The target is 5-carboxymethyl-2-hydroxymuconate isomerase from Gammaproteobacteria.

Target sequence: MPHVYLEYTAGVGSDVNFKEASQRLHNTLVEVSGLRLDLVKTRLIRYDSYFVGDCVEPQEFIHLNVSTVSGKAGDDEKRHTISSLLLEVLADIFEPVLRQQKVDISVQITEVPASGYVRIRSTFLEP

Starting nanobody, numbered sequentially along the chain: QVQLVESGGGLVQAGGSLRLSCAVSGRTDGTKEYGWFRQAPGKEREFVAGINPLVGITYVADSAKGRFTISRDNAKNSVYLQMDSLKPEDTALYYCAADVGKTTVRRAAASYYAYWGQGTQVTVSS

Structure prediction before any mutation:
Amino acid sequence: MPHVYLEYTAGVGSDVNFKEASQRLHNTLVEVSGLRLDLVKTRLIRYDSYFVGDCVEPQEFIHLNVSTVSGKAGDDEKRHTISSLLLEVLADIFEPVLRQQKVDISVQITEVPASGYVRIRSTFLEP
Amino acid sequence: QVQLVESGGGLVQAGGSLRLSCAVSGRTDGTKEYGWFRQAPGKEREFVAGINPLVGITYVADSAKGRFTISRDNAKNSVYLQMDSLKPEDTALYYCAADVGKTTVRRAAASYYAYWGQGTQVTVSS
Repeated sequence: MPHVYLEYTAGVGSDVNFKEASQRLHNTLVEVSGLRLDLVKTRLIRYDSYFVGDCVEPQEFIHLNVSTVSGKAGDDEKRHTISSLLLEVLADIFEPVLRQQKVDISVQITEVPASGYVRIRSTFLEP
Repeated sequence: QVQLVESGGGLVQAGGSLRLSCAVSGRTDGTKEYGWFRQAPGKEREFVAGINPLVGITYVADSAKGRFTISRDNAKNSVYLQMDSLKPEDTALYYCAADVGKTTVRRAAASYYAYWGQGTQVTVSS
């Protein structure tokens, strides 16, 4: 852990290099939180069908959820710092789209109880 | 190129307030952060506050938290530092700075800012 979910509507992602974006997000998260880089896992989730507000005008959104074990991302102030920095990185990554379209960006940190999370890593490789 | 000109410094009594202004001109489309720094005689330049001009998120150093507020006026192309509850230890030369690189967690380090103003003096008397 952490598990990262970068959700975006189809209208915002066409010119984004998501490998590079993920690398920036991972490096920022690790530097500010102290979480282990090799445990950060991002999935990119594109929505082709979506609605916002009163559903009249087309609106796009980008939402980043960082799921961590409780306490691993620090206290309330630290989590606010982390989420704010990740929002700035996302805004920088999507800057051209943000200047041309109505887009909402949000970041959230979700904490889960340690008792509900288990993990192993396979180390066995055979030709 | 980004040009930065500070104003609003002066002499004020402890407990008082000042508002510093930073007029921003030139090519601003690449600027990722504006910051206020200060330097007292014989001390290193220290971070006071920063703002991301795209999203408006702000950061304030612990020494100024609750007393200083950074803001930006896009129409006037200006960055402000509102300083309240001033103390004699706030006496310093205050600099406006701009970063044109990528957003970084090291925003409090002066070395990440490429452009600097000439500074405006703030003196807080006891």

All structures and binding effects here are computed estimates that only experiments could confirm.

Problem: What do T104S and R107F do in the nanobody's CDR3?

Solution: The mutant is predicted to bind more weakly, so the starting design stays. T104 has no steady contact, but R107 forms a salt bridge with the target's E88. Phenylalanine cannot supply that charge, a plausible cause, although the mutant cannot be placed reliably.

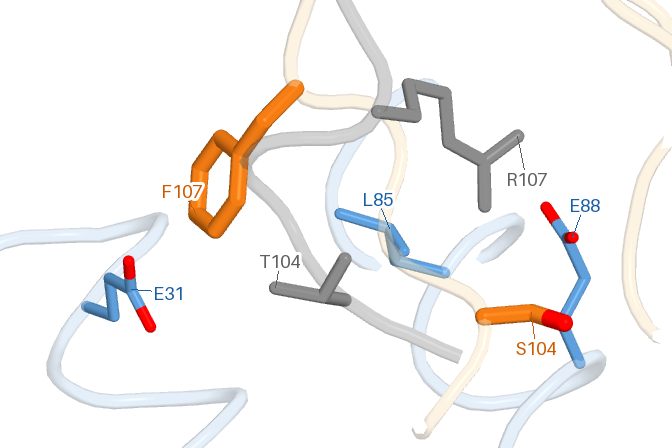
T104S and R107F are overlaid on the earlier pose near target E31, L85 and E88, with old side chains gray, new ones orange and target residues blue. The close-ups each come from a single predicted structure, whose polar contacts are dashed; the description keeps to bonds found in a majority of the models.

Problem: How do V55I and Y59R fare in CDR2?

Solution: Predicted affinity is lower, and both are dropped. V55 only grazes the target's E88 and A91, while Y59 packs against E88 and hydrogen-bonds to it. Arginine might suit a glutamate, but perhaps cannot replace the ring's fit. The mutant's pose is too uncertain to tell.

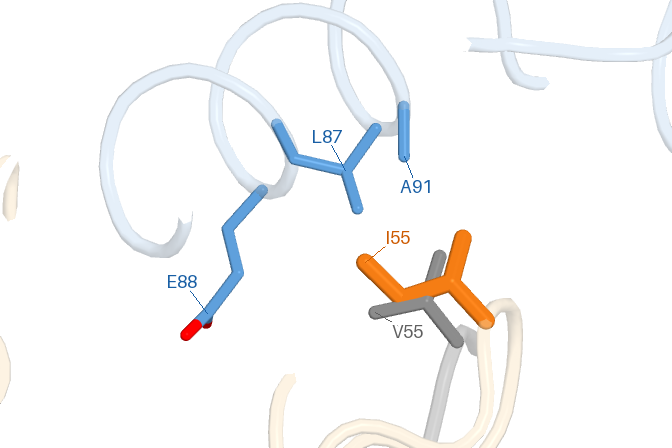
V55I is shown beside target L87, E88 and A91.

Problem: What happens with K102W, T104F and A109L in CDR3?

Solution: This mutant is predicted to bind much more tightly and becomes the best design so far. K102 put a positive charge beside the target's R24, and tryptophan keeps the packing without the repulsion. Unlike threonine, F104 lies against the target's E88, V89 and D92. Position 109 makes no steady contact before or after.

Charge relief and added packing probably outweigh the lost contacts of the binder's I57 and T103 with target E88, though no single mutation can be credited. All three carry forward.

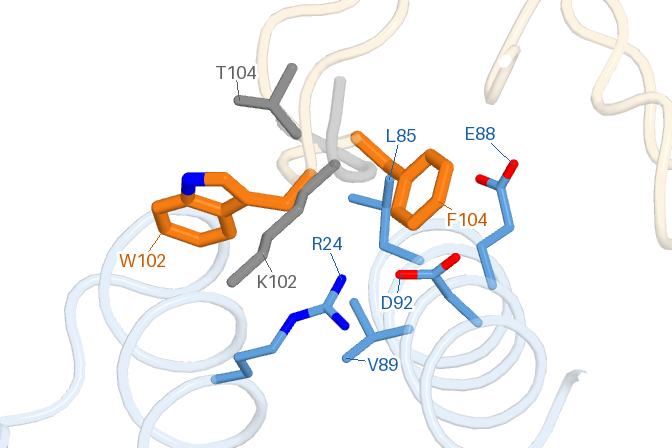
K102W and T104F are shown with target R24, E88, V89 and D92.

Problem: Next, what about Y59E in CDR2 with F104Y in CDR3?

Solution: Predicted affinity is far lower, and neither is kept. Y59E replaces a hydrogen-bond donor to the target's E88 with a like charge, and F104Y adds a hydroxyl to a ring packed against target E88, V89 and D92. Either could hurt, but no dependable pose emerges.

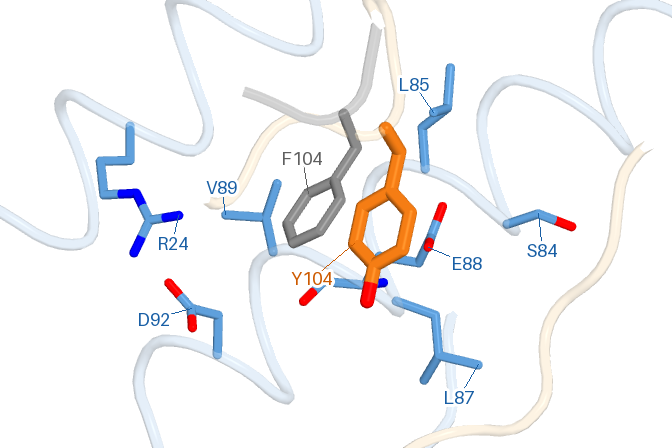
F104Y is overlaid on the earlier pose near target E88, V89 and D92.

Problem: How does CDR3 respond to W102Q and F104I?

Solution: The mutant is predicted to bind worse, so W102 and F104 stay. Q102 trades packing on the target's R24 for hydrogen bonds to it, one involving backbone. I104 still touches target E88 and V89 but misses D92, while the binder's Y59 gains packing on target L85. Broad aromatic surfaces seem to be worth more than these new contacts.

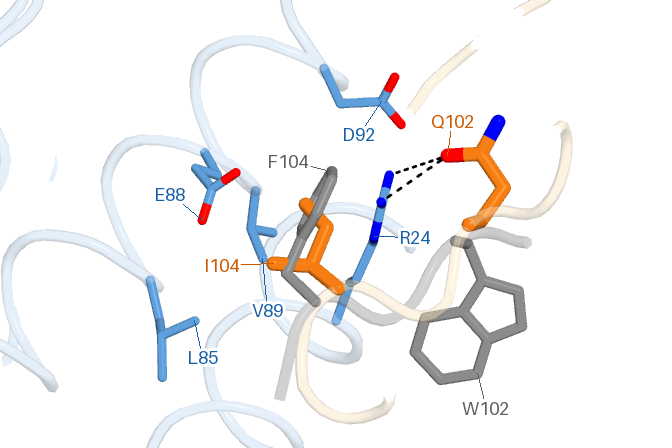
W102Q and F104I are shown with target R24, E88, V89 and D92.

Problem: What comes of E33I in CDR1 with L54Y and Y59F in CDR2?

Solution: The mutant is predicted to bind far more weakly and is set aside. E33I removes a like charge near the target's E88, but Y59F removes the hydroxyl that bonds to it. L54Y may also crowd target A91 and E95, where leucine packs. With no reliable pose, these remain inferences.

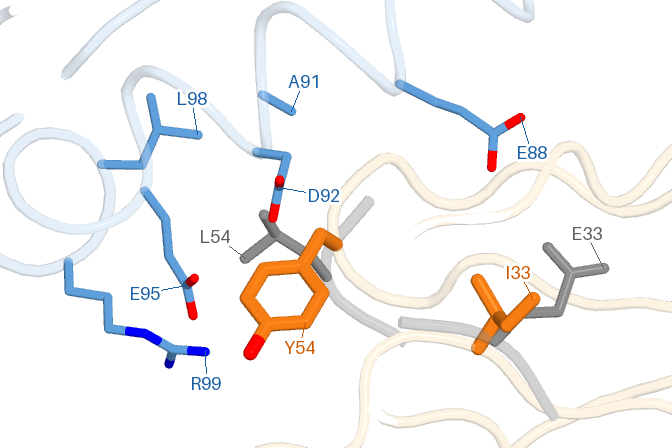
L54Y and E33I are overlaid on the earlier pose near target E88, A91 and E95.

Problem: What if K32T in CDR1 joins L54N and Y59L in CDR2?

Solution: Predicted affinity is much lower, and all three are dropped. The pose is uncertain, but threonine cannot keep K32's salt bridge to the target's D92. Asparagine is more polar than the leucine resting on target A91 and E95, and L59 cannot hydrogen-bond to target E88 through its side chain.

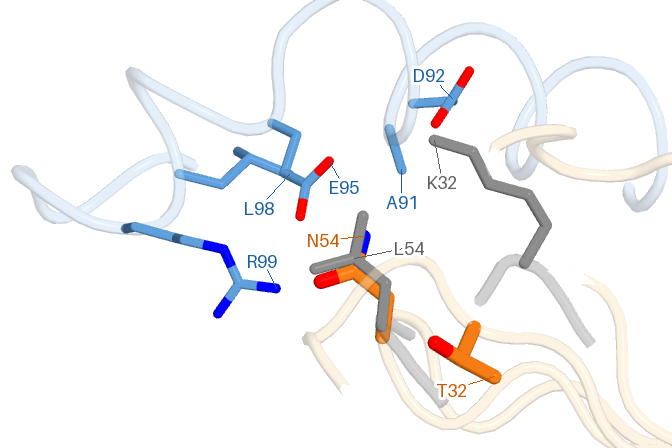
L54N and K32T are overlaid on the earlier pose near target A91, D92 and E95.

Problem: How do N52T and Y59W work out in CDR2?

Solution: The mutant is predicted to bind far worse and is not kept. N52 and Y59 both pack on the target's E88 and hydrogen-bond to it. Their replacements can also donate hydrogen bonds, but from different positions. Geometry probably matters, though the mutant cannot be positioned with confidence.

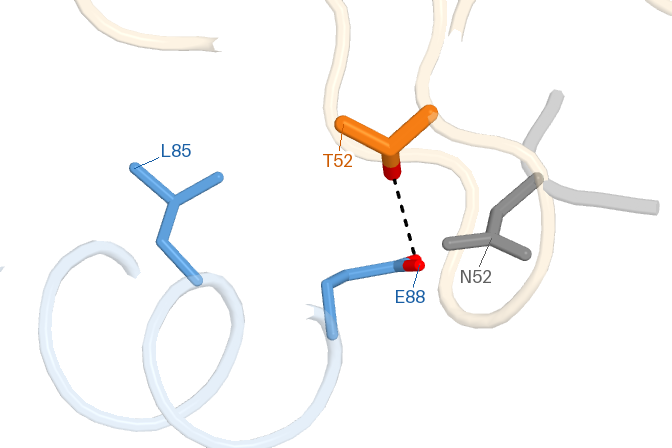
N52T is shown beside target L85 and E88.

Problem: What is the effect of F104L, V105Y and R107S in CDR3?

Solution: Predicted affinity is far lower, leaving the best design so far unchanged. The mutant gives up the ring on the target's E88, V89 and D92, and the salt bridge to E88. It also enlarges V105, which packs on target T28 and E31. No trustworthy pose separates these effects.

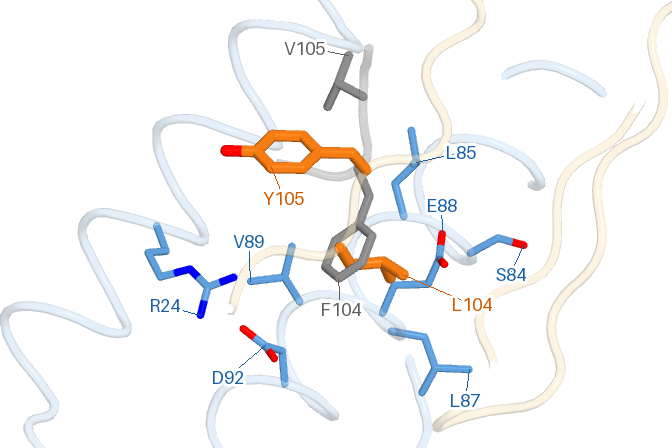
F104L and V105Y are overlaid on the earlier pose near target L85, E88, V89 and D92.

Problem: What follows from Y59R in CDR2 with R107K in CDR3?

Solution: This mutant is predicted to bind much more weakly and is discarded. Both original residues engage the target's E88. Lysine keeps R107's charge but lacks its reach and forked tip, and Y59 again loses its ring. The pose is unresolved, but positive charge alone seems insufficient.

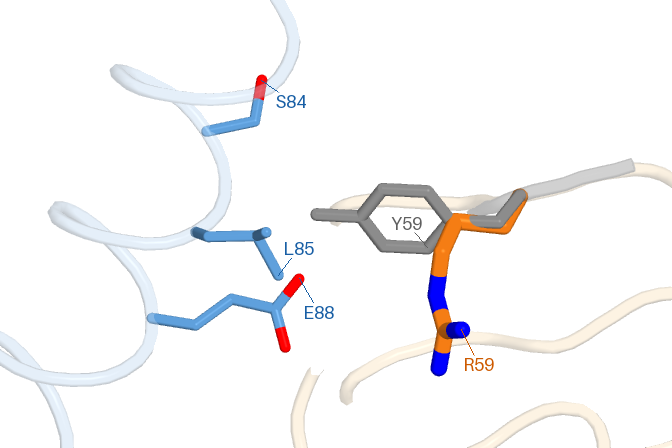
Y59R is shown beside target S84, L85 and E88.

Problem: How does the nanobody take E33P in CDR1 and I57T in CDR2?

Solution: Predicted affinity is much lower, so neither stays. Proline removes E33's like charge near the target's E88 but may distort the backbone. Threonine offers less nonpolar surface than I57, which packs on target L87. No reliable model shows which matters.

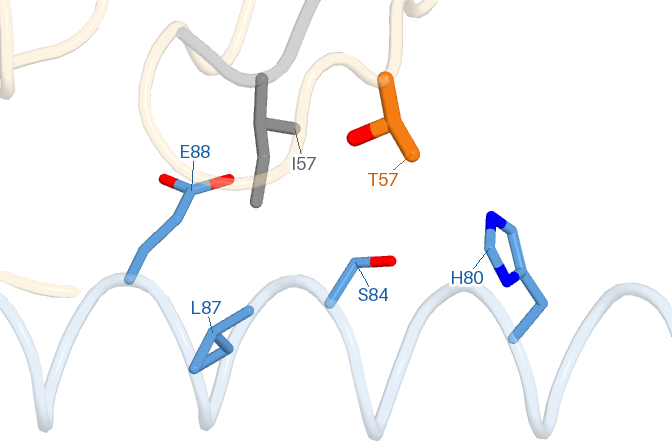
I57T is shown beside target S84, L87 and E88.

Problem: What about L54Y in CDR2 with V105P and R106E in CDR3?

Solution: The mutant is predicted to bind far worse and is dropped. R106E turns a salt bridge with the target's E31 into a likely repulsion. Proline may reshape the loop at target T28 and E31, and tyrosine adds bulk at target A91 and E95. The resulting pose is uncertain.

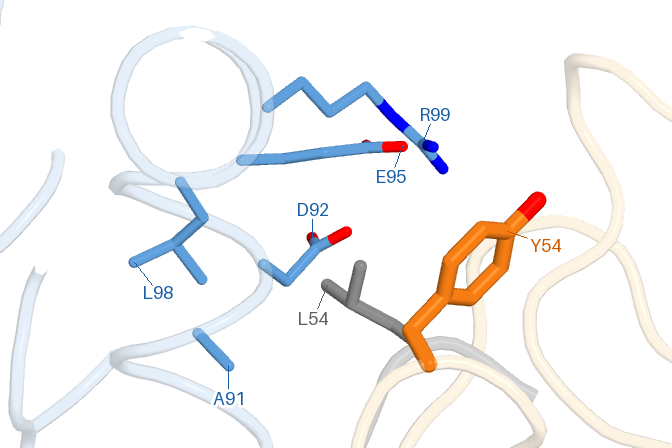
L54Y is overlaid on the earlier pose near target A91, E95 and L98.

Problem: What do F104Y and V105K do in CDR3?

Solution: Predicted affinity is far lower, and neither carries forward. Y104 leaves the target's E88, V89 and D92 to pack on T28 and L85 and hydrogen-bond to E31. K105 touches target E31 but loses valine's contact with T28, and the binder's R106 loses its salt bridge to E31. The new hydrogen bond apparently cannot repay these losses.

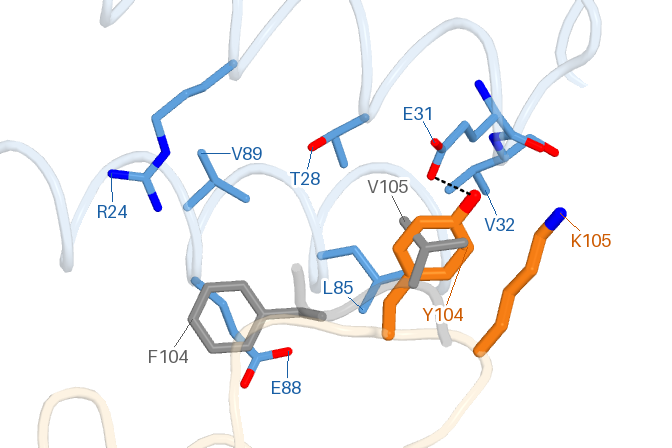
F104Y and V105K are shown with target T28, E31, L85, E88 and V89.

Problem: How do E33K in CDR1 and L54I in CDR2 fare?

Solution: The mutant is predicted to bind more weakly and is set aside. K33 removes the like charge near the target's E88 but finds no steady partner. The pose shifts, with I54 leaving target A91 to pack on E95, L98 and R99. The binder's D29 and T31 gain backbone hydrogen bonds to target R99, and its K32 packs on target E95.

Meanwhile, the binder's N52 and Y59 lose their hydrogen bonds to target E88, and N52 its packing too. That may be the costlier side of the trade.

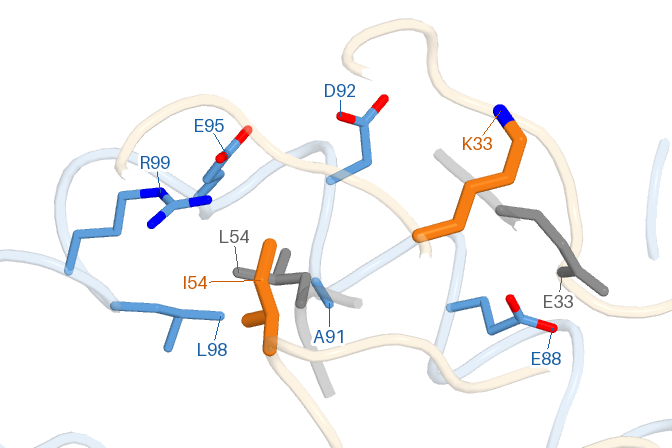
L54I and E33K are shown with target E88, A91, E95, L98 and R99.

Problem: What happens with T103K and V105Y in CDR3?

Solution: Predicted affinity is higher, and this becomes the best design so far, with both mutations kept. Y105 retains valine's contacts with the target's T28 and E31 and extends to the nonpolar V32 and L85. T103 only brushes target E31, and K103 has no steady contact.

The wider packing is the likelier source of the gain, despite the loss of the binder's R106 salt bridge to target E31. V105Y's earlier poor showing may therefore reflect its companions, F104L and R107S.

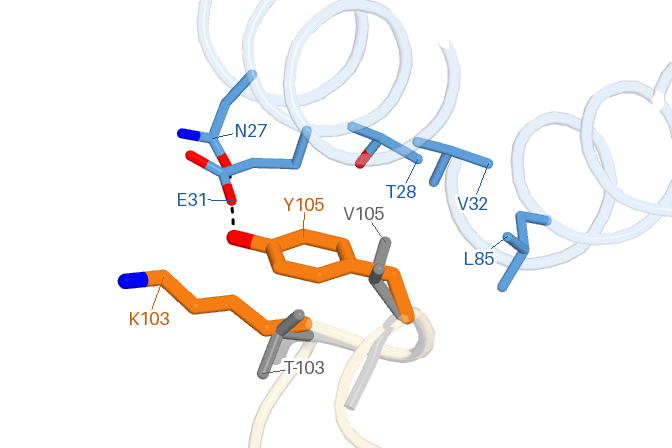
V105Y and T103K are shown with target T28, E31, V32 and L85.

Problem: What results from D29S, N52V and R107P, one in each CDR?

Solution: The mutant is predicted to bind much worse and is dropped. D29 scarcely touches the target's E95, but N52V and R107P remove a hydrogen-bond donor and a salt-bridge partner for target E88. Those losses are the likely cause, though no convincing pose is found.

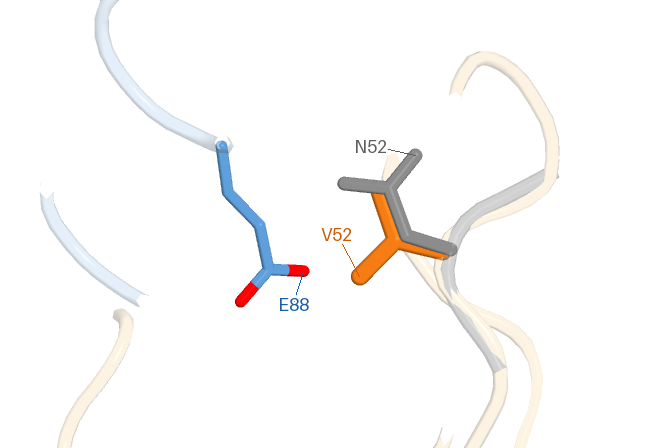
N52V is overlaid on the earlier pose beside target E88.

The best design overall carries K102W, T103K, T104F, V105Y and A109L. It is predicted to bind far more tightly than the start, with moderate confidence in the modelled interface.

Final sequence: QVQLVESGGGLVQAGGSLRLSCAVSGRTDGTKEYGWFRQAPGKEREFVAGINPLVGITYVADSAKGRFTISRDNAKNSVYLQMDSLKPEDTALYYCAADVGWKFYRRALASYYAYWGQGTQVTVSS

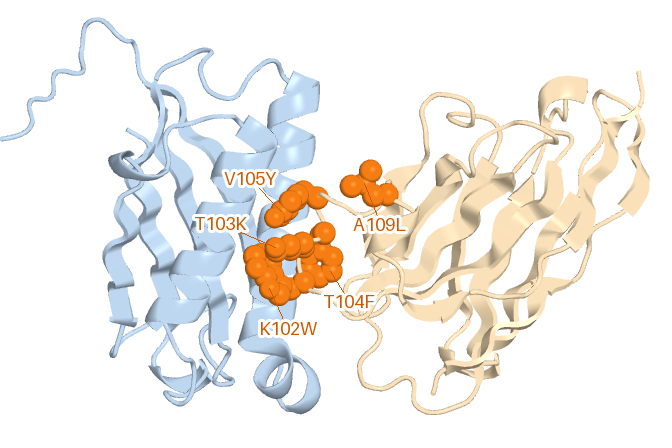
The final complex shows the target in pale blue, the binder in pale orange and side chains that differ from the start as orange spheres.

The predictions favor aromatic CDR3 side chains against this target's helices: W102 on target R24, F104 on target E88, V89 and D92, and Y105 on target T28, E31, V32 and L85. Around the target's E88 they favor a hydrogen bond from N52 and a salt bridge from R107. Y59 also appears worth keeping, since every mutant replacing it fares worse, although it is not a steady contact in the final model.

The binder's L54 and I57 supply aliphatic packing on target A91, E95 and L87, while its K32 and framework K65 pair with target D92 and E77. Because mutations came in groups, these preferences are inferences. They argue against placing like charges at the interface, replacing F104, putting proline in the contacting loops, or giving up the bonds to target E88 for contacts elsewhere.